# A nanobody interface on a DUF4844 protein

The target was a DUF4844 domain-containing protein from Hymenobacter, possibly a single domain of it. Its site combined two helical segments with neighbouring loops. The binder was a nanobody with three recognition loops, CDR1 to CDR3, numbered here sequentially along the chain.

Target sequence: MNGLIHKLEAYKSRDNFPVKEWANRGLMPSDDDIRQGMNLAVSEFADFLIAQISDGTIEPVDLQDKVQEYFDERDNYDFDTEEREYIVDVQCELVQLVGVNCGDLLF

Starting nanobody: QVQLQESGGGLVQPGGSLRLSCAASGRTDGILAGSWFRQAPGKEREFVAVADRRDDRTFYADSVQGRFTVSRDDAKNTVYLQMNSLKPEDTAVYYCAIRVQVGPISSERYWGQGTQVTVSA

Modelled complex:
Amino acid sequence: MNGLIHKLEAYKSRDNFPVKEWANRGLMPSDDDIRQGMNLAVSEFADFLIAQISDGTIEPVDLQDKVQEYFDERDNYDFDTEEREYIVDVQCELVQLVGVNCGDLLF
Amino acid sequence: QVQLQESGGGLVQPGGSLRLSCAASGRTDGILAGSWFRQAPGKEREFVAVADRRDDRTFYADSVQGRFTVSRDDAKNTVYLQMNSLKPEDTAVYYCAIRVQVGPISSERYWGQGTQVTVSA
């Protein structure tokens, strides 16, 4: 077992959308309940990635495809443009940890 | 492309007031927010204030809360910063920024060139 799963699990236990960072993005911070939902979306994605890599047999190209399928099947209609963009920015941090190229993903 | 024109900076005594303006032109459909940042010599650029385009909500840095007011005139695509009770610590180059939606889940931030505010006896 490597430290990769630890890094992914860290995203489940922190605030990924702190008010200070909203301000640094030049945007109005979303309400607390919306930010809670945003953190849940990150946690769900982290759990998805952990499940894919815990088997230890998934090939890098197959992981890229599975990640794309995740995004193809999930919409974020409950979030506005800025919230969706911010969620994706954090999800890109996660995929880079597992060797997926975020630039090749379609959201 | 979006162009931002800032104005209203200058020299003012402590306790004085200034009003900064930031007019946006070009492709301004989809403005999400207008904001102000500042950079004092030897320091990093820091957030000052933001006005959300979609409602009347505003948000301020702690250091300016109660003294500065951000507002907008949507007909002119202009964001303002009213600065009252100015202190020497407010001396900085002030930058306007706007964030514009460019795709379903993407935005771009555009910056002005900056305007100098100097608060000195």

Every structure and effect described here came from computational prediction, not measurement. Each variant was made from, and compared with, the baseline, meaning the best design up to that point.

## CDR2 and the target's Met28 loop

The first replacement was p.Phe59Trp in CDR2, where phenylalanine had rested on the target's Val19, Met28 and Pro29. According to the structural model, it increased binding, and the variant became the baseline. Tryptophan kept those contacts and added target Ala23, while binder Val50 reached target Met28. The larger ring probably covered this nonpolar patch more fully.

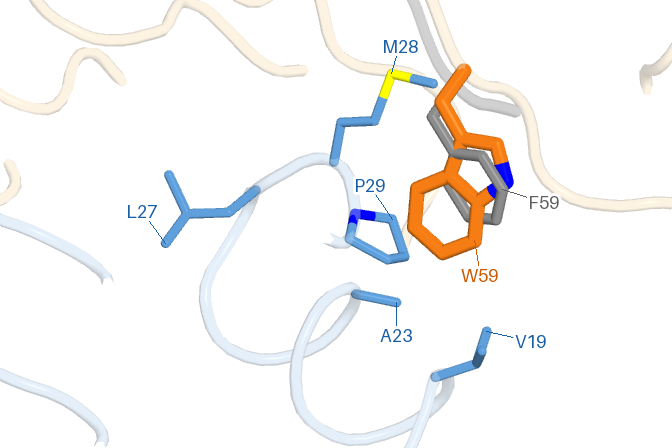
The replacement p.Phe59Trp beside target Val19, Ala23, Met28 and Pro29, with the old side chain gray, the new one orange and target residues blue. Here and below, any dashes link polar atoms that lie close in one sampled model; a bond that most other predictions lack is treated as absent in the text.

Next, p.Arg57Lys in CDR2 accompanied p.Arg109Ser in CDR3. Arg57 had lain against target Met28 and formed a salt bridge with Asp31; Arg109 had touched target Arg25 and hydrogen-bonded to the backbone there and at Asn24. Upon these replacements, the complex was predicted to form less readily. Lysine retained only Met28, and serine made no lasting contact. Losing two polar attachments together may have explained the decline.

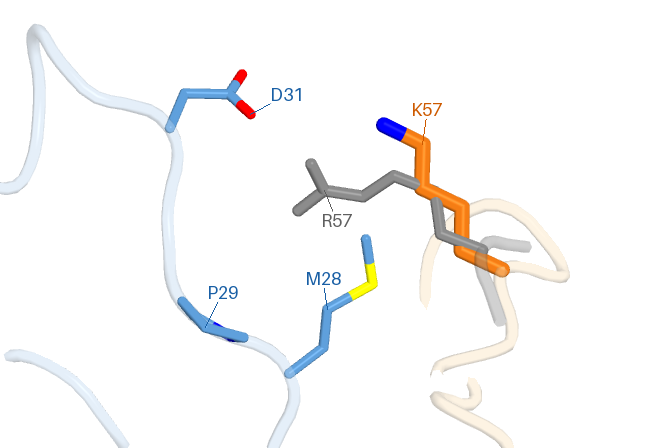
The replacement p.Arg57Lys near target Met28, Pro29 and Asp31.

## CDR3, CDR1 and the acidic helix

In CDR3, p.Ser106Gly was paired with p.Ser107Asp. Ser106 had grazed target Thr81 and Glu85, while Ser107 hydrogen-bonded to Glu85 through backbone and side chain. Given both, the binder was expected to bind far worse. No reliable docking position emerged. Aspartate may have repelled the glutamate, or glycine loosened the loop.

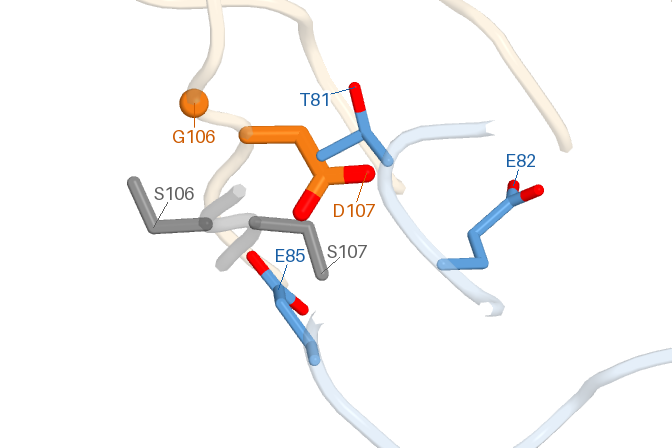
The replacements p.Ser106Gly and p.Ser107Asp with target Thr81, Glu82 and Glu85.

The replacement p.Leu32Ile altered a CDR1 residue lying against target Glu82. Afterwards, the binder was predicted to bind much as before. Isoleucine, of equal size, preserved the contact. Binder Arg54 gained polar links to target Ser30 and Glu83, without evident benefit.

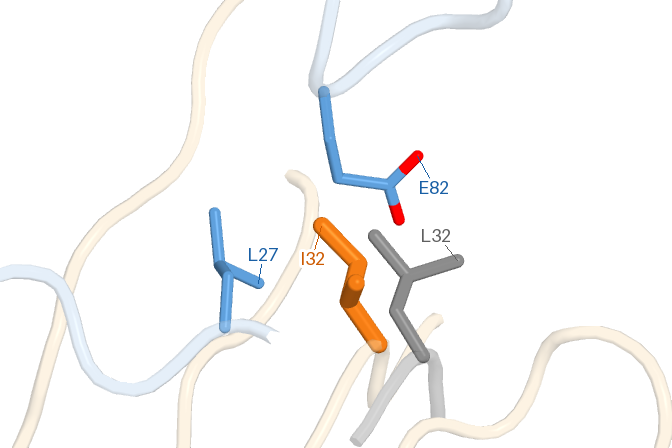
The replacement p.Leu32Ile near target Leu27 and Glu82.

Another CDR1 variant combined p.Leu32Val, at that Glu82 contact, with p.Ser35Asp, where serine touched target Gly26. The predicted effect was strongly unfavorable. The binder could not be placed with confidence. Burying a charge against the target loop was a plausible cause, although valine's share was unknown.

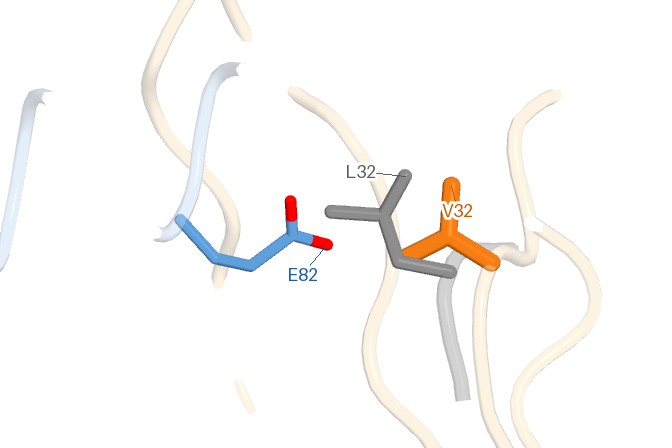
The replacement p.Leu32Val near target Glu82, with the variant laid onto the earlier design's pose.

## The nonpolar patch and its surroundings

The reversion p.Trp59Phe came with p.Gln101Glu in CDR3. Trp59 had covered target Val19, Ala23, Met28 and Pro29; Gln101 had touched and hydrogen-bonded to target Thr81. In the structural model, the pair left binding essentially unaffected, and the baseline stayed. Both new residues kept these contacts, while binder Ala33 and Ile105 gained others and Leu32 left target Glu82. Either ring could apparently serve, though the other changes may have masked a cost.

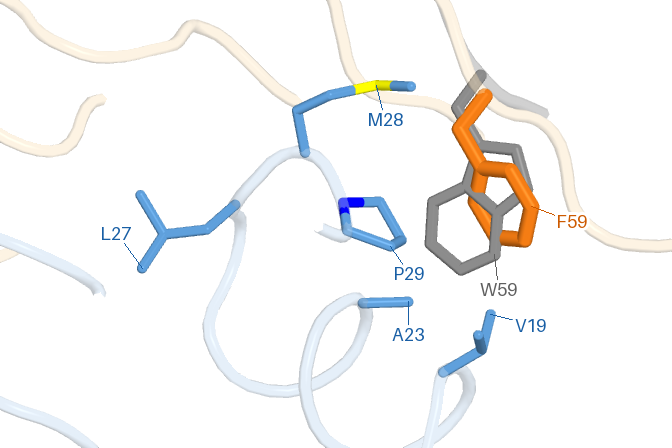
The replacement p.Trp59Phe with target Val19, Ala23, Met28 and Pro29.

Then p.Trp59Leu, on the same patch, was combined with p.Leu32Asn, beside target Glu82. Upon this change, the modelled complex formed less readily. Asparagine hydrogen-bonded to Glu82, but leucine reached only Met28, and binder Ile105 lost target Phe107. New polar links elsewhere apparently did not compensate for the reduced nonpolar coverage.

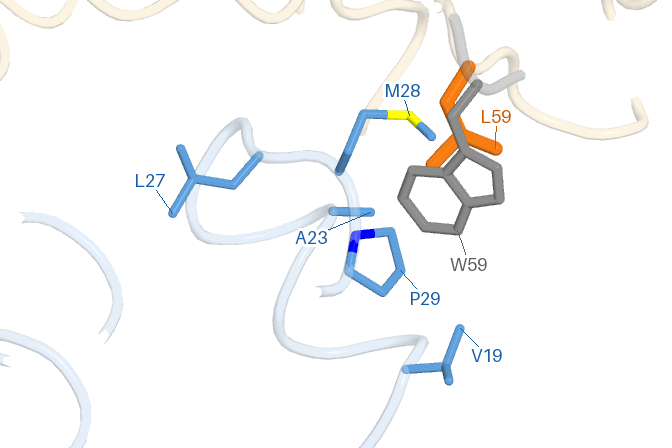
The replacement p.Trp59Leu with target Val19, Ala23, Met28 and Pro29.

## The CDR3 tip and the edge of CDR2

The replacements p.Pro104Tyr and p.Ser107Thr were made together. Pro104 had offered a backbone hydrogen bond to target Thr81, and Ser107 its two bonds to target Glu85. With both, the binder was expected to bind better, and this variant became the baseline. Tyrosine lay against target Asp75 and Arg84, its backbone bonding to the latter. Threonine kept serine's bonds and added packing on Glu85, while binder Ile105 reached target Val88. Extra packing with preserved hydrogen bonding probably helped, but neither replacement could be credited alone.

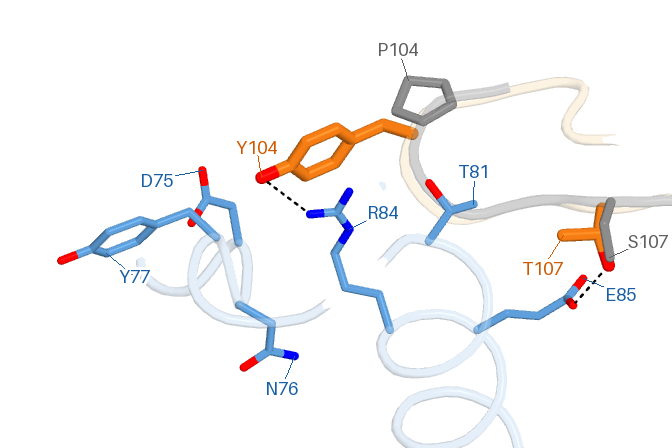
The replacements p.Pro104Tyr and p.Ser107Thr near target Asp75, Thr81, Arg84 and Glu85.

The replacement p.Arg57Lys returned by itself, at the contact with target Met28 and Asp31. After it, the binder was predicted to bind about as tightly. Lysine stayed on Met28 without the salt bridge, and binder Asp55 lay near the like-charged Asp31. The bridge therefore seemed dispensable on this baseline.

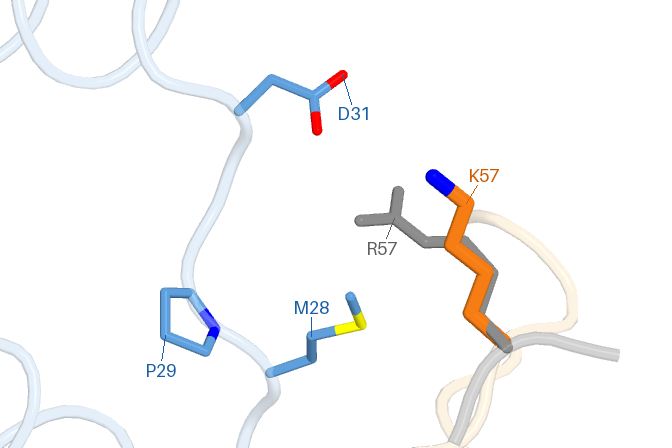
The replacement p.Arg57Lys near target Met28, Pro29 and Asp31.

Next came p.Thr58Asn in CDR2 and p.Gly103Asn in CDR3, whose original residues only brushed target Met28 and Thr81, respectively. The computed effect was negligible. Both asparagines remained peripheral, and small gains and losses among their neighbours apparently balanced.

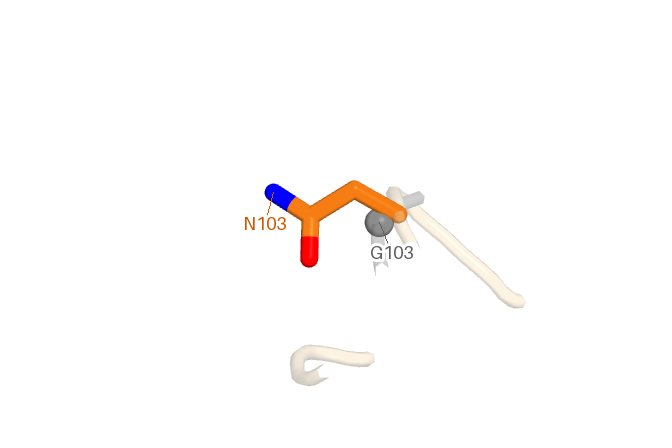
The replacement p.Gly103Asn, with no target residue close enough to be drawn.

The replacement p.Thr58Asn was also examined alone, again at the fringe of target Met28. According to the model, binding was unaffected. Asparagine was as marginal as threonine, suggesting that this side chain contributed little.

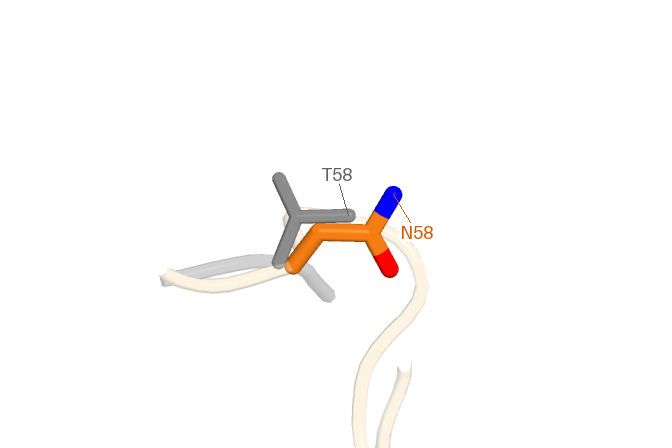
The replacement p.Thr58Asn, with no target residue near enough to be shown.

## CDR3 along both helices

The replacement p.Ile105Tyr enlarged a residue seated on target Arg84, Val88 and Phe107. The resulting complex was predicted to form about as readily. Tyrosine kept those partners, added target Asp75, and hydrogen-bonded to the target backbone at Arg74 and Asp75. The contacts did not explain the lack of gain, though new hydrogen bonds often merely replace bonds to water.

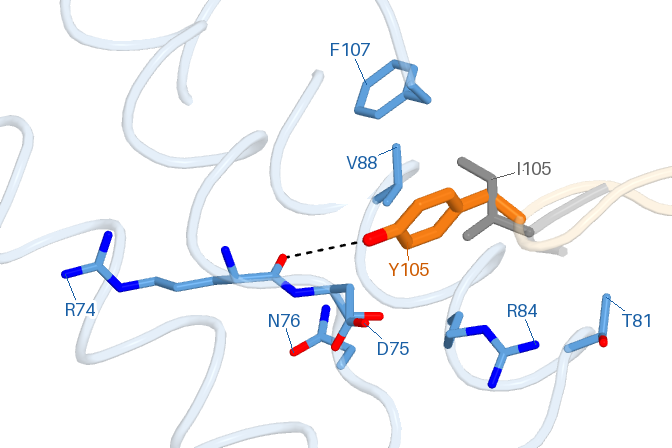
The replacement p.Ile105Tyr among target Arg74, Asp75, Arg84, Val88 and Phe107.

Next, p.Arg109Ser alone removed the arginine that bonded to the target backbone at Asn24 and Arg25. Given this replacement, the binder was expected to bind no differently. Serine made no persistent contact, and a few contacts elsewhere faded. Both halves of the earlier p.Arg57Lys and p.Arg109Ser pair were thus tolerated singly; their costs may have accumulated, or the altered CDR3 may have cushioned them.

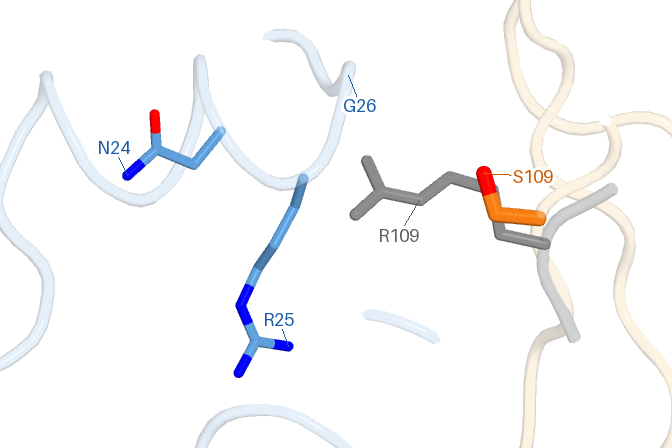
The replacement p.Arg109Ser near target Asn24, Arg25 and Gly26.

The replacement p.Arg109Val put a branched, nonpolar residue at the same contact with target Asn24 and Arg25. Afterwards, predicted binding stayed much as before. Valine also failed to engage the target, reinforcing the inference that this arginine's bonds were optional.

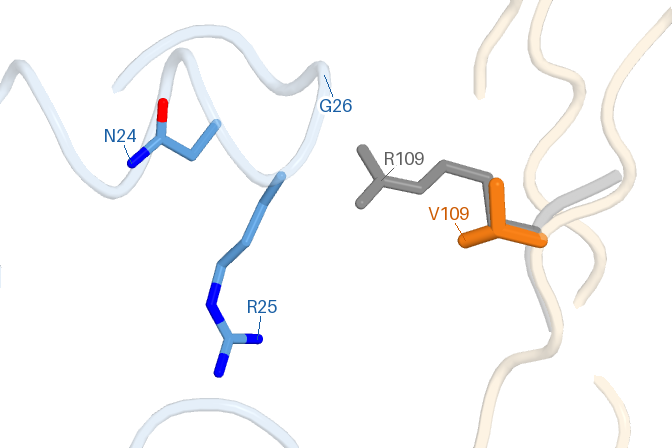
The replacement p.Arg109Val near target Asn24, Arg25 and Gly26.

The charge reversal p.Arg99Glu accompanied p.Tyr104Leu. Arg99 had touched target Arg25 and Leu27, bonded to the Arg25 backbone and formed a salt bridge with Glu85; Tyr104 had rested on target Asp75 and Arg84. The prediction was strongly unfavorable. Glutamate kept only Leu27 and sat near the like-charged Glu85, while leucine made just a backbone bond to target Thr81. Contacts with target Asn24 and Gly26 also dwindled. Repulsion and lost packing probably both contributed.

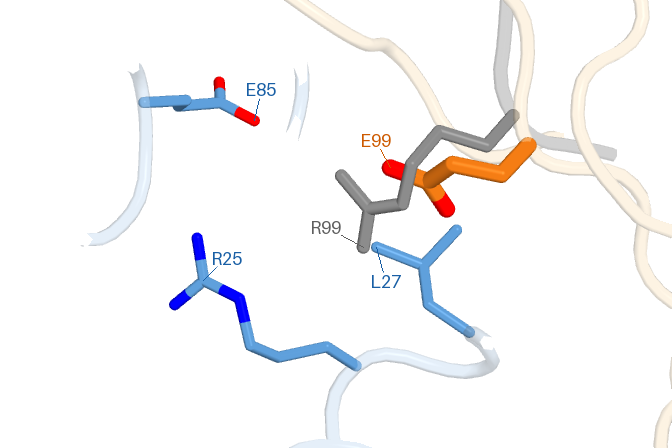
The replacement p.Arg99Glu with target Arg25, Leu27 and Glu85.

The pair p.Tyr104Ser and p.Ile105Asp replaced the residues covering target Asp75, Arg84, Val88 and Phe107. According to the model, it decreased binding. Serine made only backbone bonds, to target Thr81 and Arg84. Aspartate touched Arg84 and formed a salt bridge with it, but abandoned Val88 and Phe107. The new charge pair apparently could not repay the lost packing.

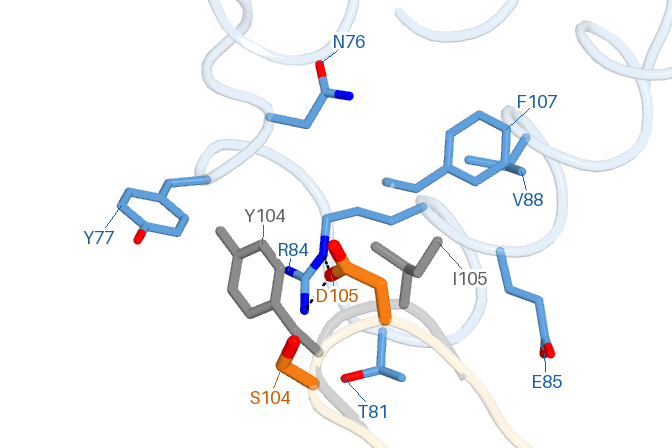
The replacements p.Tyr104Ser and p.Ile105Asp near target Thr81, Arg84, Val88 and Phe107.

Another variant carried p.Tyr104His, at the contact with target Asp75 and Arg84, and p.Thr107Asn, at target Glu85. Upon these replacements, the modelled complex formed far less readily. Histidine held Arg84 but lost Asp75. Asparagine gained bonds to target Thr81 and Glu82 but lost the side-chain bond to Glu85, and binder Gln101 lost its bond to Thr81. A rearranged polar network may have fitted poorly, though the contacts did not explain so large a decline.

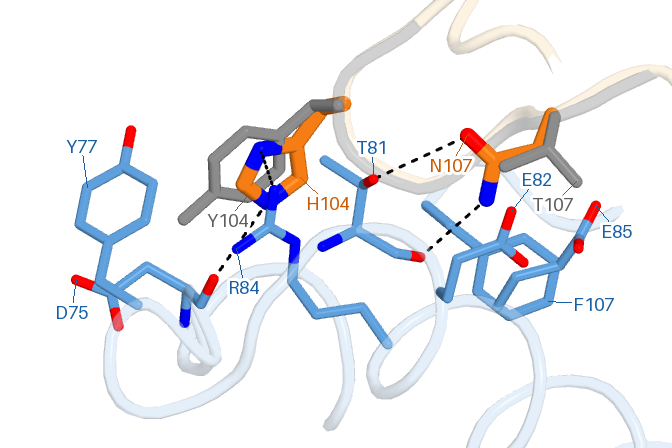
The replacements p.Tyr104His and p.Thr107Asn near target Asp75, Thr81, Glu82, Arg84 and Glu85.

## CDR2 beside the target's Met28

The replacement p.Arg57Phe put a ring where arginine had met target Met28 and Asp31. With it, the binder was expected to bind far worse. Phenylalanine instead lay against target Pro60 and Gly99, outside the site, implying a shifted pose. Since lysine had been tolerated without the salt bridge, the position seemed to prefer a flexible, positive side chain.

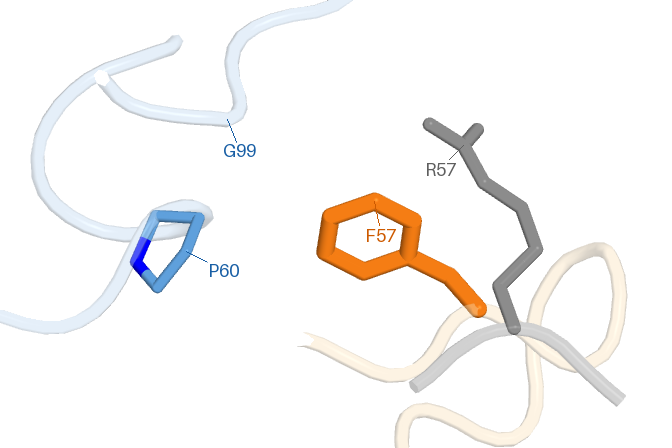
The replacement p.Arg57Phe with target Pro60 and Gly99, the old binder laid onto the new pose.

The replacement p.Asp52Gln in CDR2 was combined with p.Leu32Ile. In this baseline, Asp52 had no stable target contact and Leu32 only skimmed target Glu82. After both replacements, the binder was predicted to bind more tightly, and the variant became the baseline. Glutamine lay against target Met28 and hydrogen-bonded to its backbone, while isoleucine stayed marginal. Binder Arg54 and Thr107 gained packing on target Asp80 and Glu82, respectively. Because p.Leu32Ile had been neutral on an earlier baseline, the longer, uncharged glutamine was the likelier contributor, though it was never tested alone.

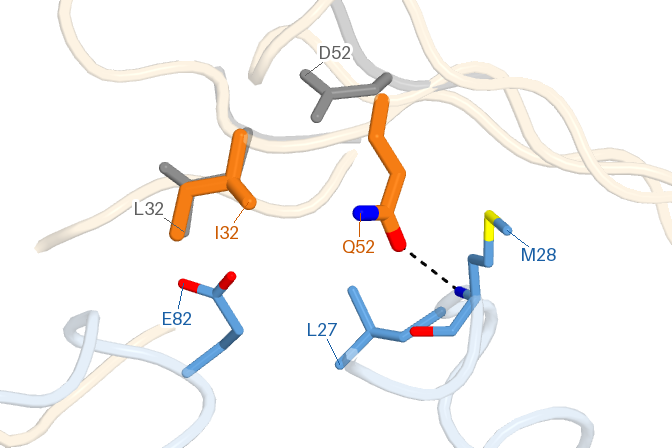
The replacements p.Asp52Gln and p.Leu32Ile with target Leu27, Met28 and Glu82.

## The assembled interface

The best design carried p.Leu32Ile, p.Asp52Gln, p.Phe59Trp, p.Pro104Tyr and p.Ser107Thr. Its interface was modelled with confidence, and it was predicted to bind far better than the starting nanobody.

Final nanobody: QVQLQESGGGLVQPGGSLRLSCAASGRTDGIIAGSWFRQAPGKEREFVAVAQRRDDRTWYADSVQGRFTVSRDDAKNTVYLQMNSLKPEDTAVYYCAIRVQVGYISTERYWGQGTQVTVSA

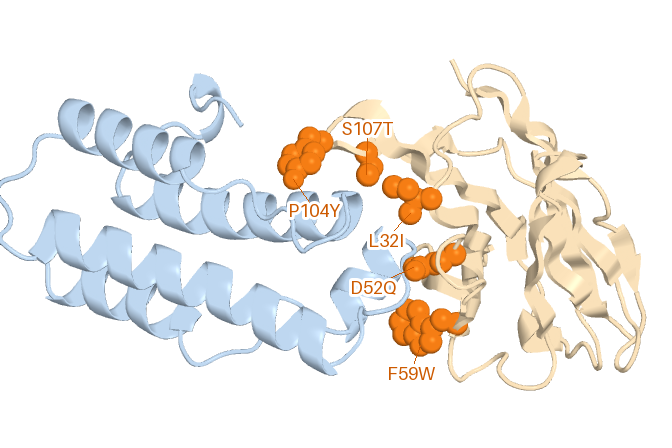
The whole final complex, with the target pale blue, the binder pale orange and side chains differing from the start as orange spheres.

The predictions favored broad packing on two target surfaces. The patch around Val19, Ala23, Met28 and Pro29 suited an aromatic residue at binder position 59, preferably tryptophan, with glutamine at 52 and arginine or lysine at 57 alongside. The surface spanning Asp75, Arg84, Val88 and Phe107 suited tyrosine at binder position 104 and isoleucine or tyrosine at 105. Target Glu85 was best met by a small hydroxyl-bearing residue at 107 and arginine at 99. Binder Ser35, Phe37, Phe47 and Val50 lined the turn around target Gly26, while positions 58, 103 and 109 tolerated the changes tried on the later baseline.

The predictions disfavored phenylalanine at binder position 57 and, on evidence from paired replacements, acidic residues at 35, 99, 105 or 107 and smaller side chains at 59 or 104, apart from phenylalanine at 59. Added hydrogen bonds and salt bridges did not reliably improve predicted binding, least of all when packing was given up for them.